User: The target is a uracil-DNA glycosylase-like domain-containing protein from Phycisphaerae.

Target sequence: MESPVMTSEGLADLEADYRKLVSSICGIPSPPQVCFGQGGAAPRVVFVLGLPNGLHPLDPEGQEKFTQLRSAMQLESDDVYITTVIKTLNLASRPPHPADVRRDRPWLERQLSRLAPEAIVAFGPKVGAMLTSGEIQDCGAGQISSVELEGVQGPIPVHMTHEFTVLTRQGRDEAKAREMWSHLRAVMEAVSP

Starting minibinder: MPRRREEELEEELEEFEEEDDDDEEEGFVYLFFKADDLLEKFGERAEKILDKKIKKFLKKLKEKGFSEESLEVIRDIWRRWKEFHREKRRRR

A model of the two together, with the target as the first chain:
């Protein structure tokens, strides 16, 4: 039996180095806003957004909704990790530019290699392509693709769904939220009980 | 005035090659902000110059305590950036 979770120490080093690089580039007097993610050290499912909300993947409303979603999926807090493709708003275009993805995606890939989840969920049709191909293009919600990562046995499935804001006040959409739940049920079936 | 414009581009590349690279910020700037423009303008010539500048930059980061894994991420970014521009040139 092989265990891909022997090296959780590397996430701290990667985040610290990324933060130093961003701080160096920006020349700002305060620490840069870097979000490397949050969650368990050996998650079963990793959730990926496109851009962070400052230092965190989600604002307080989003975090509350994510906790409800995690609970509905019957996952414990240590079973999940949430992160972003683009790790800082200090360097990012809005909307994201392909160069932002090229800069940050290799950091995400190393992060995912260390976390080695059973499945990945991409919130938003463009996030799926950023993750699987590095391109900014629409992918169909409900599609399942995969990524192959250095040091991880076999491809990890990537379940694409609607953007997270369909659950929040800003982008509430009941029909898409129902579709999202069906996509997440497929994730529950793909991961071990 | 094509000769003057071409002459100005050659001078830009020569000046870039001669720049002092002792500052780690310049290497990172070249990777993320200037490299794209230079690769677009000068192609393989810029690649060769940037290879040297990025190698020097990585050495300085190693001296500042960056992990080998982080250095490899930066090497990978540069590798992918070079391939992106090589493909772009092949499609012309």
């Amino acid at each position: 039996m092989e265990s891909p979770v022997m090296t959780s120490e590397g996430l701290a080093d990667l985040e610290a180095d990324y933060r130093k690089l961003v701080s160096s580039i920006c020349g700002i007097p305060s620490p840069p806003q870097v979000c490397f993610g949050q969650g368990g050290a050996a998650p079963r499912v990793v959730f990926v957004l496109g851009l962070p909300n400052g230092l965190h993947p989600l604002d307080p409303e989003g975090q509350e909704k994510f906790t409800q979603l995690r609970s509905a999926m019957q996952l414990e807090s240590d079973d999940v990790y949430i992160t972003t493709v683009i790790k800082t708003l200090n360097l990012a275009s809005r909307p994201p530019h392909p160069a932002d993805v090229r800069r940050d995606r290799p950091w995400l890939e190393r992060q995912l290699s260390r976390l080695a989840p059973e499945a990945i969920v991409a919130f938003g049709p463009k996030v799926g392509a950023m993750l699987t191909s590095g391109e900014i293009q629409d992918c169909g919600a409900g599609q399942i693709s995969s990524v192959e990562l250095e040091g991880v046995q076999g491809p990890i499935p990537v379940h694409m769904t609607h953007e997270f804001t369909v659950l929040t006040r800003q982008g509430r959409d009941e029909a898409k939220a129902r579709e999202m739940w069906s996509h997440l049920r497929a994730v529950m079936e793909a991961v071990s009980p | 005035m094509p000769r003057r414009r071409e002459e100005e581009l050659e001078e830009e590349l020569e000046e870039f090659e001669e720049e002092d690279d002792d500052d780690e910020e310049e290497g990172f700037v070249y990777l993320f902000f200037k490299a794209d423009d230079l690769l677009e303008k000068f192609g393989e010539r810029a690649e060769k110059i940037l290879d040297k500048k990025i190698k020097k930059f990585l050495k300085k980061l190693k001296e500042k305590g960056f992990s080998e894994e982080s250095l490899e991420v930066i090497r990978d970014i540069w590798r992918r950036w070079k391939e992106f521009h090589r493909e772009k040139r092949r499609r012309r």

How does it sit?

Reply: All structures and binding changes here are computed, not measured. The binder's fourth helix lies along the target, with Val73 and Ile77 on target Pro106, and Trp81 and Phe84 on target Arg102. Binder Phe28, Phe57, Phe66 and Ile74 gather around target Leu21, while Ser67 and Ser70 hydrogen-bond to target Asp17. This is the initial parent, the best design so far, against which a mutant is judged.

User: State whether Ile74→Phe + Ile77→Tyr is favourable or unfavourable for binding.

Reply: Strongly unfavourable, by prediction. The isoleucines rest on target Leu21 and Pro106, and the mutant has no reliable placement. The rings may crowd the helix away.

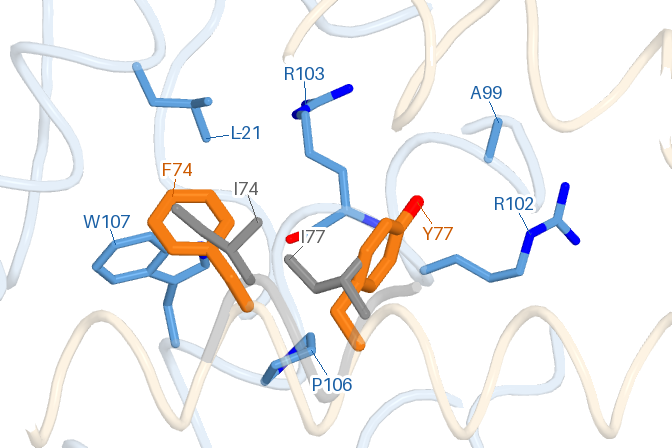
Ile74→Phe and Ile77→Tyr near target Leu21 and Pro106, with old side chains gray, new ones orange and target residues blue. In every panel, a dashed line is a polar contact in that particular model; a bond that most other predictions lack is treated as absent in the text.

User: I'm worried Gly27→Asn + Phe33→Tyr + His85→Phe might wreck binding. Should I be?

Reply: No, a large gain is predicted, making this the parent. Phe33 lay against target Ile25; Tyr33 meets Ala99 instead and hydrogen-bonds to Asp100 and Arg103. Asn27 and Phe85 newly graze target Ile25 and Arg102. Tyrosine's hydroxyl plausibly suits that polar patch, though its contribution isn't isolated.

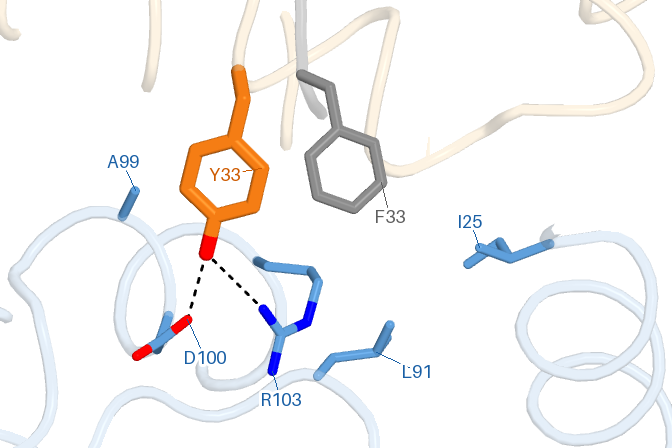
Phe33→Tyr with target Ala99, Asp100 and Arg103.

User: Would Glu26→Leu + Val73→Asn + Phe84→Glu hurt how this binder sticks?

Reply: Yes, it's predicted to hurt badly, leaving no dependable arrangement. Glu26 made a backbone hydrogen bond with target Ser24, Val73 nestled against target Pro106, Trp107 and Arg110, and Phe84 covered target Arg102. Polar replacements at 73 and 84 probably sacrifice that packing.

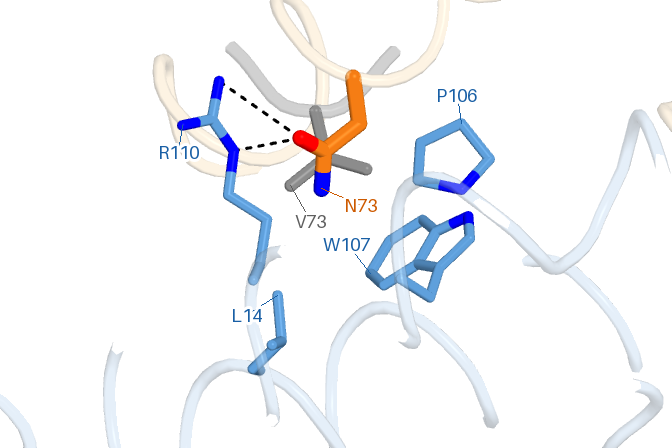
Val73→Asn with target Pro106, Trp107 and Arg110.

User: Is this binder improved by Glu72→Gln + Arg80→Tyr + Phe84→Ile?

Reply: It appears not; predicted binding collapses, and placement is uncertain. Glu72 only brushed target Arg110, but Arg80 formed a salt bridge with target Glu109, which tyrosine cannot. Phe84's ring goes too.

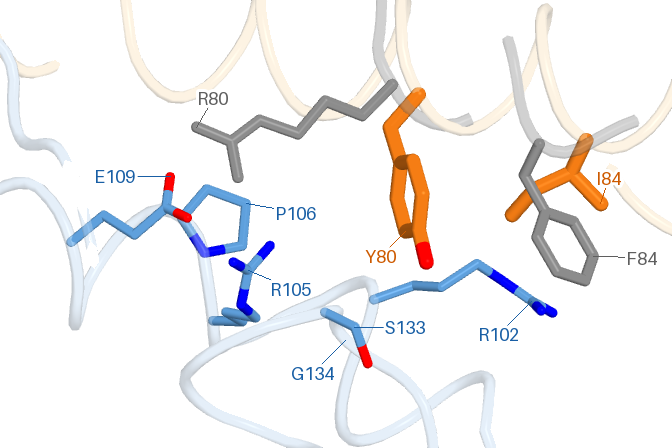
Arg80→Tyr and Phe84→Ile with target Arg102 and Glu109.

User: Does the Asn27→Phe + Val73→Tyr + Phe84→Tyr mutant retain less affinity than the parent?

Reply: Yes, far less is predicted, with no settled fit. Tyrosine may overfill valine's niche by target Trp107, though the changes beside target Ile25 and Arg102 could also be responsible.

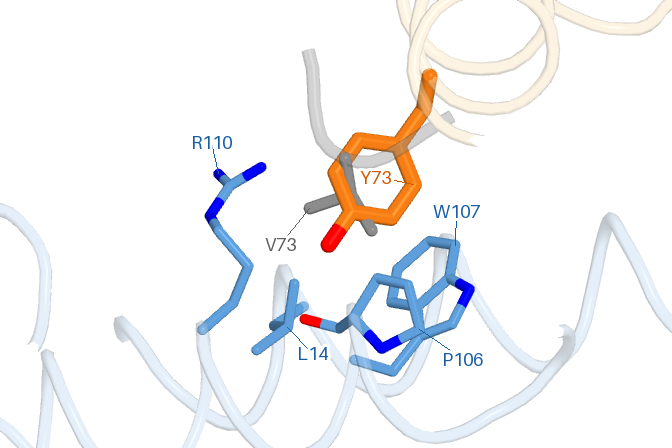
Val73→Tyr with target Pro106 and Trp107.

User: Is Phe66→Trp + Ser70→Asp + Phe84→Thr favourable or unfavourable?

Reply: Very unfavourable in the model, which cannot place it convincingly. Ser70 hydrogen-bonded to target Asp17, which would likely repel an aspartate. Tryptophan also enlarges the ring against target Lys20 and Leu21, while threonine offers target Arg102 less surface.

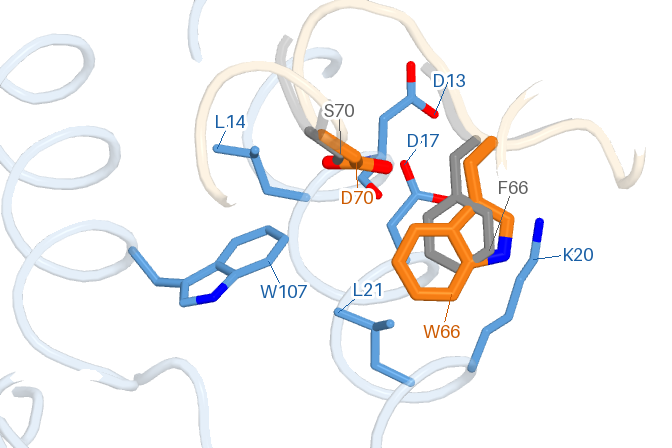
Phe66→Trp and Ser70→Asp near target Asp17 and Leu21, overlaid on the parent's pose.

User: Should I worry about Leu61→Ile + Ser70→Thr + Arg80→Lys?

Reply: Yes, predicted binding worsens sharply, with no trustworthy pose. The parent's residues meet target Leu21, Asp17 and Glu109, respectively. Each substitution keeps similar chemistry, so shape or reach may matter, but the contacts don't identify a cause.

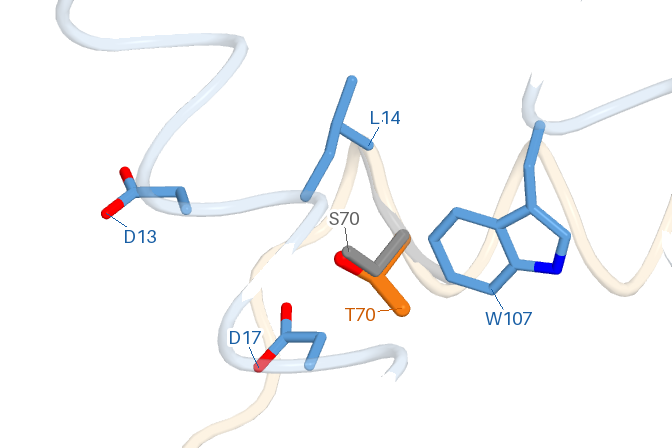
Ser70→Thr near target Asp17 and Trp107, overlaid on the parent's pose.

User: Would Asp36→Glu + Glu69→Lys + Phe84→Arg hurt?

Reply: Yes, severely, the prediction says, and no clear binding mode emerges. Glu69 paired with target Arg110 and Arg114, while Asp36 and Phe84 met target Arg102. Adding positive charges among these arginines probably brings repulsion.

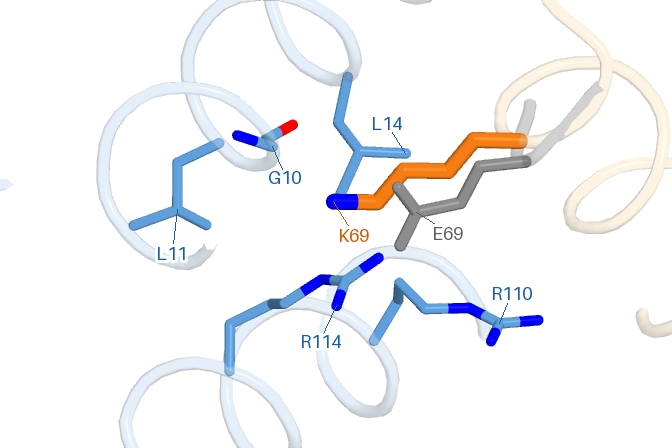
Glu69→Lys near target Arg110 and Arg114, overlaid on the parent's pose.

User: Is the binder improved by Val29→Ala + Ser67→His + Ile77→Tyr?

Reply: It appears not; predicted binding worsens. Val29 lay against target Ile25 and Leu91, whereas alanine merely skims Ile25. His67 keeps the hydrogen bonds to target Asp17 and reaches Asp13. Tyr77 adds target Arg102 to its Pro106 contact, but binder Arg80 leaves that proline. The lost packing may outweigh the additions.

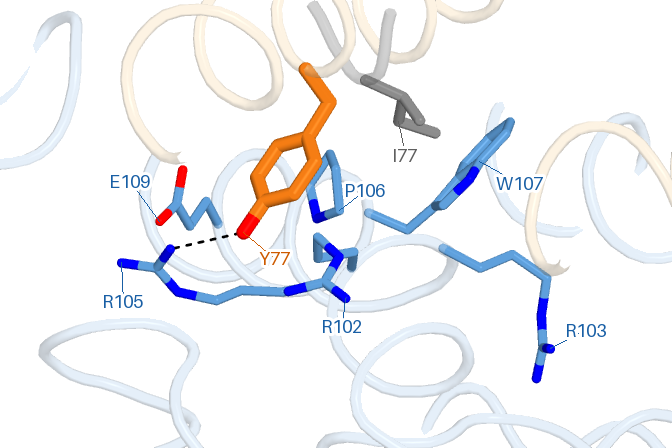
Ile77→Tyr with target Arg102 and Pro106.

User: Does Val29→Leu + Phe66→Leu + Ile77→Phe retain less affinity?

Reply: Yes, much less is expected, and its position is unresolved. Leucine may not span target Asp17, Lys20 and Leu21 as Phe66 did. The larger side chains facing target Ile25 and Pro106 could also interfere.

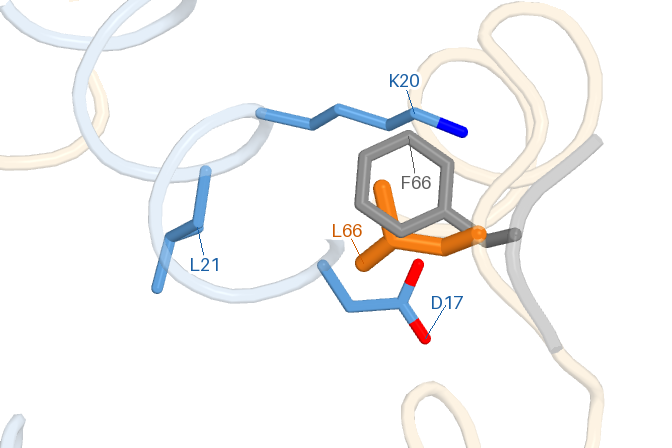
Phe66→Leu with target Asp17, Lys20 and Leu21.

User: State whether Tyr33→Arg + Gly65→Arg + Val73→His is favourable.

Reply: It's computed to be highly unfavourable, without a credible fit. Arginines would replace Tyr33, bonded to target Asp100 and Arg103, and Gly65, beside target Lys20, so like charges may clash. Histidine also puts a polar ring in valine's niche.

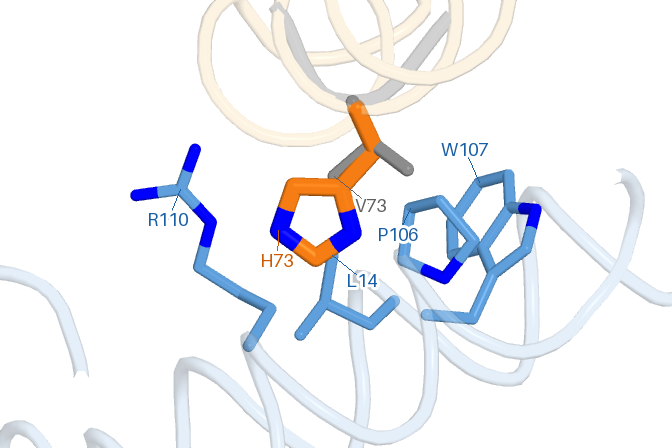
Val73→His near target Pro106 and Trp107, overlaid on the parent's pose.

User: Might Asn27→Phe + Phe84→Ile wreck binding?

Reply: Yes, a steep loss is predicted, with no firm placement. Asn27 only grazed target Ile25, while Phe84 lay on target Arg102. Isoleucine lacks the aromatic face that suits arginine, but either substitution could be responsible.

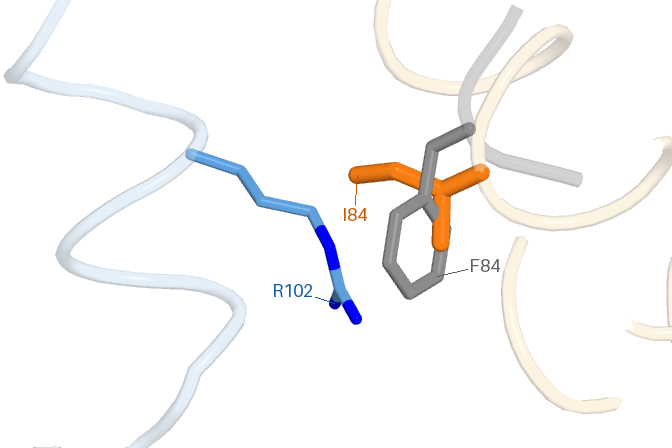
Phe84→Ile with target Arg102.

User: Would Phe28→Tyr + Ser70→Arg + Trp81→Tyr hurt?

Reply: Yes, it's predicted to hurt greatly, and the pose is unreliable. Phe28 touched target Leu21 and Arg103, and Trp81 target Ala99 and Arg102. Both stay aromatic, so I suspect arginine is too large for serine's space between target Asp17 and Trp107.

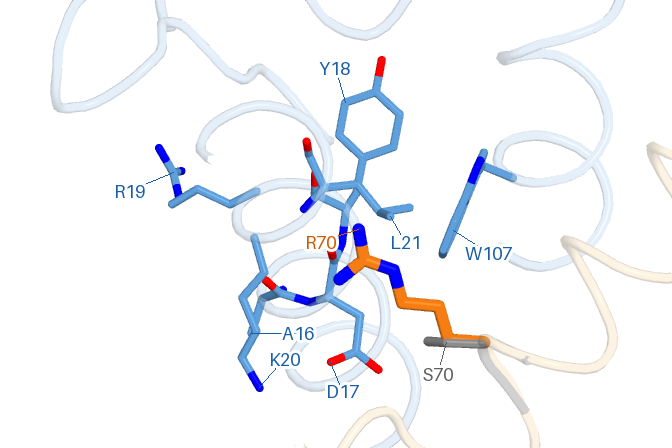
Ser70→Arg near target Asp17 and Trp107, overlaid on the parent's pose.

User: Is the binder improved by Phe28→Tyr + Val29→Leu?

Reply: It appears so; predicted binding improves, and this becomes the parent. Tyr28 keeps phenylalanine's contacts and adds hydrogen bonds to target Trp107 and the Arg103 backbone, plausibly through its hydroxyl. Leu29, like valine, lies against target Ile25 and Leu91. Both appeared in earlier losing mutants, suggesting their companions caused those losses.

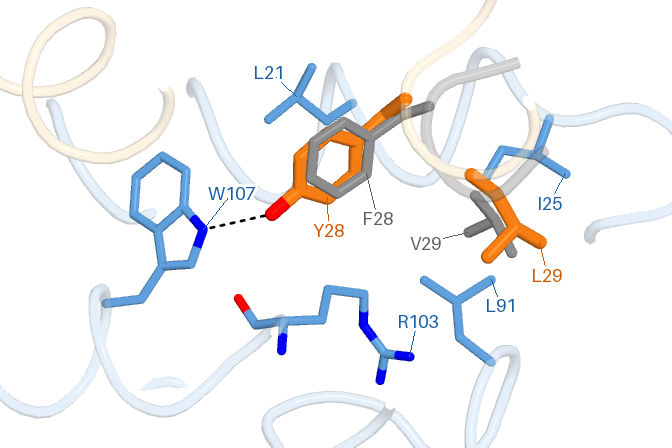
Phe28→Tyr and Val29→Leu with target Ile25, Leu91, Arg103 and Trp107.

User: Does Val73→Lys + Ile77→Tyr + Trp81→Asp retain less affinity?

Reply: No, predicted affinity is about the same, so the parent stays. The binder sits differently, however, with these residues leaving the target's Arg102 and Pro106 patch. Lys73 nears the like-charged target Arg70, Tyr77 meets target Glu64 and Gln68 and hydrogen-bonds to Lys65, and Asp81 grazes target Arg169. The tie therefore doesn't show that the original site tolerates them.

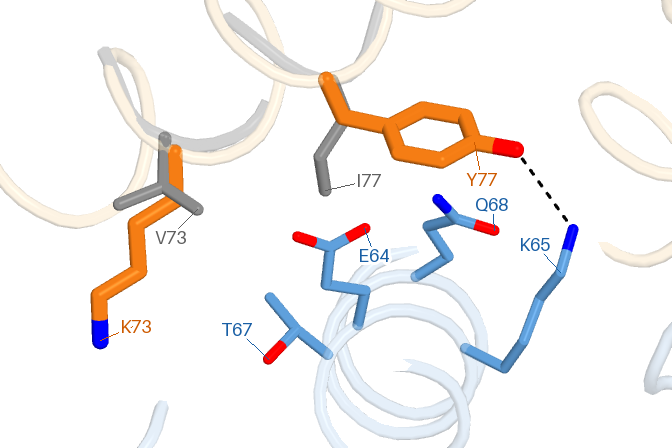
Val73→Lys and Ile77→Tyr near target Glu64, Lys65 and Gln68, with the parent overlaid on the mutant's pose.

User: Is Ser67→Thr + Ile77→Thr + Trp81→Asp favourable or unfavourable?

Reply: Favourable in the prediction, and it becomes the parent. Thr67 preserves the hydrogen bonds to target Asp17, and Thr77 still rests on target Pro106. Asp81 trades tryptophan's packing for a salt bridge with target Arg102. Binder Phe32 now covers target Ala99, Arg102 and Arg103, as tryptophan did, though Tyr28 loses its bond to target Trp107. Charge pairing and repacking may both help.

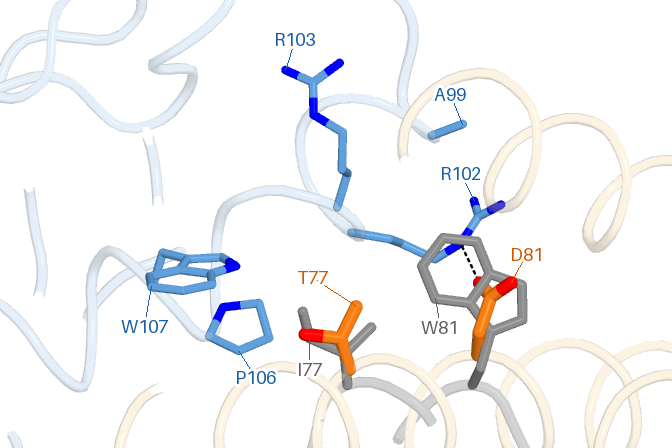
Ile77→Thr and Trp81→Asp with target Arg102 and Pro106.

User: I'm worried about Glu25→Thr + Asn27→Arg + Tyr30→Trp. Should I be?

Reply: No, it seems to leave predicted binding alone, and the parent stays. Binder positions 25 and 30 make no lasting contact before or after. Position 27 just shifts from target Ser24 and Ile25 to Cys26.

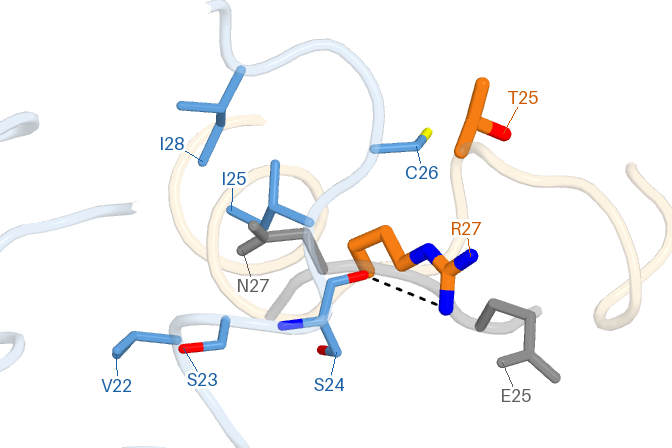
Glu25→Thr and Asn27→Arg near target Ser24, Ile25 and Cys26.

User: Would Asn27→Phe + Val73→Trp + Asp81→Thr hurt?

Reply: Yes, predicted binding falls drastically, with no convincing placement. Threonine cannot keep Asp81's salt bridge to target Arg102, tryptophan probably crowds target Pro106 and Trp107, and phenylalanine may disturb the contact at target Ser24 and Ile25.

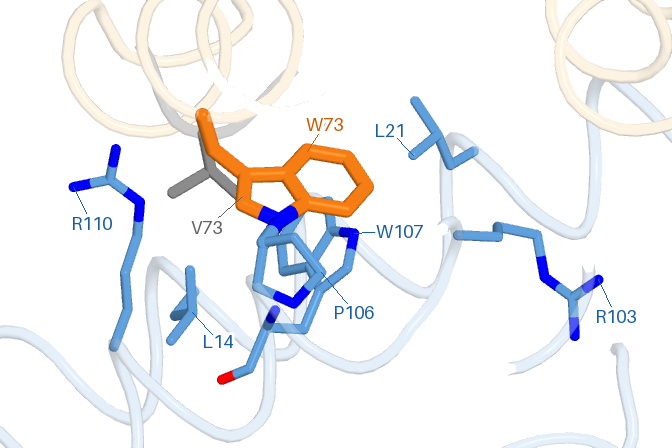
Val73→Trp with target Pro106, Trp107 and Arg110.

User: Which design comes out best?

Reply: The one carrying Gly27→Asn + Phe28→Tyr + Val29→Leu + Phe33→Tyr + Ser67→Thr + Ile77→Thr + Trp81→Asp + His85→Phe. It has a confidently modelled interface and is predicted to bind far better than the start.

Its sequence: MPRRREEELEEELEEFEEEDDDDEEENYLYLFYKADDLLEKFGERAEKILDKKIKKFLKKLKEKGFTEESLEVIRDTWRRDKEFFREKRRRR

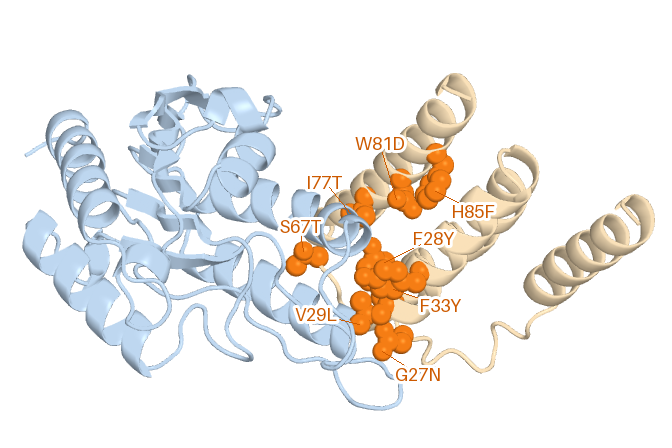
The final complex, target pale blue and binder pale orange, with side chains differing from the start as orange spheres.

User: What does this target want from a binder?

Reply: The predictions favour hydrophobic cover for target Leu21, from binder Tyr28, Phe57, Leu61, Phe66 and Ile74, with Leu29 nearby on target Val22 and Arg103. They favour small hydroxyl side chains at target Asp17, namely Thr67 and Ser70, and compact ones on target Pro106, namely Val73 and Thr77.

Target Arg102 suits both rings (binder Phe32, Phe84, Phe85) and acids (Asp36, Asp81). Binder Tyr33 hydrogen-bonds to target Asp100 and Arg103, Glu69 pairs with target Arg110 and Arg114, and Arg80 with target Glu109.

The predictions argue against bulk at binder positions 73, 74 and 77, phenylalanine at 27, new positive charges facing the target's arginines, and replacing Ser70 or Phe84. Every mutant combines substitutions, so these preferences remain inferences.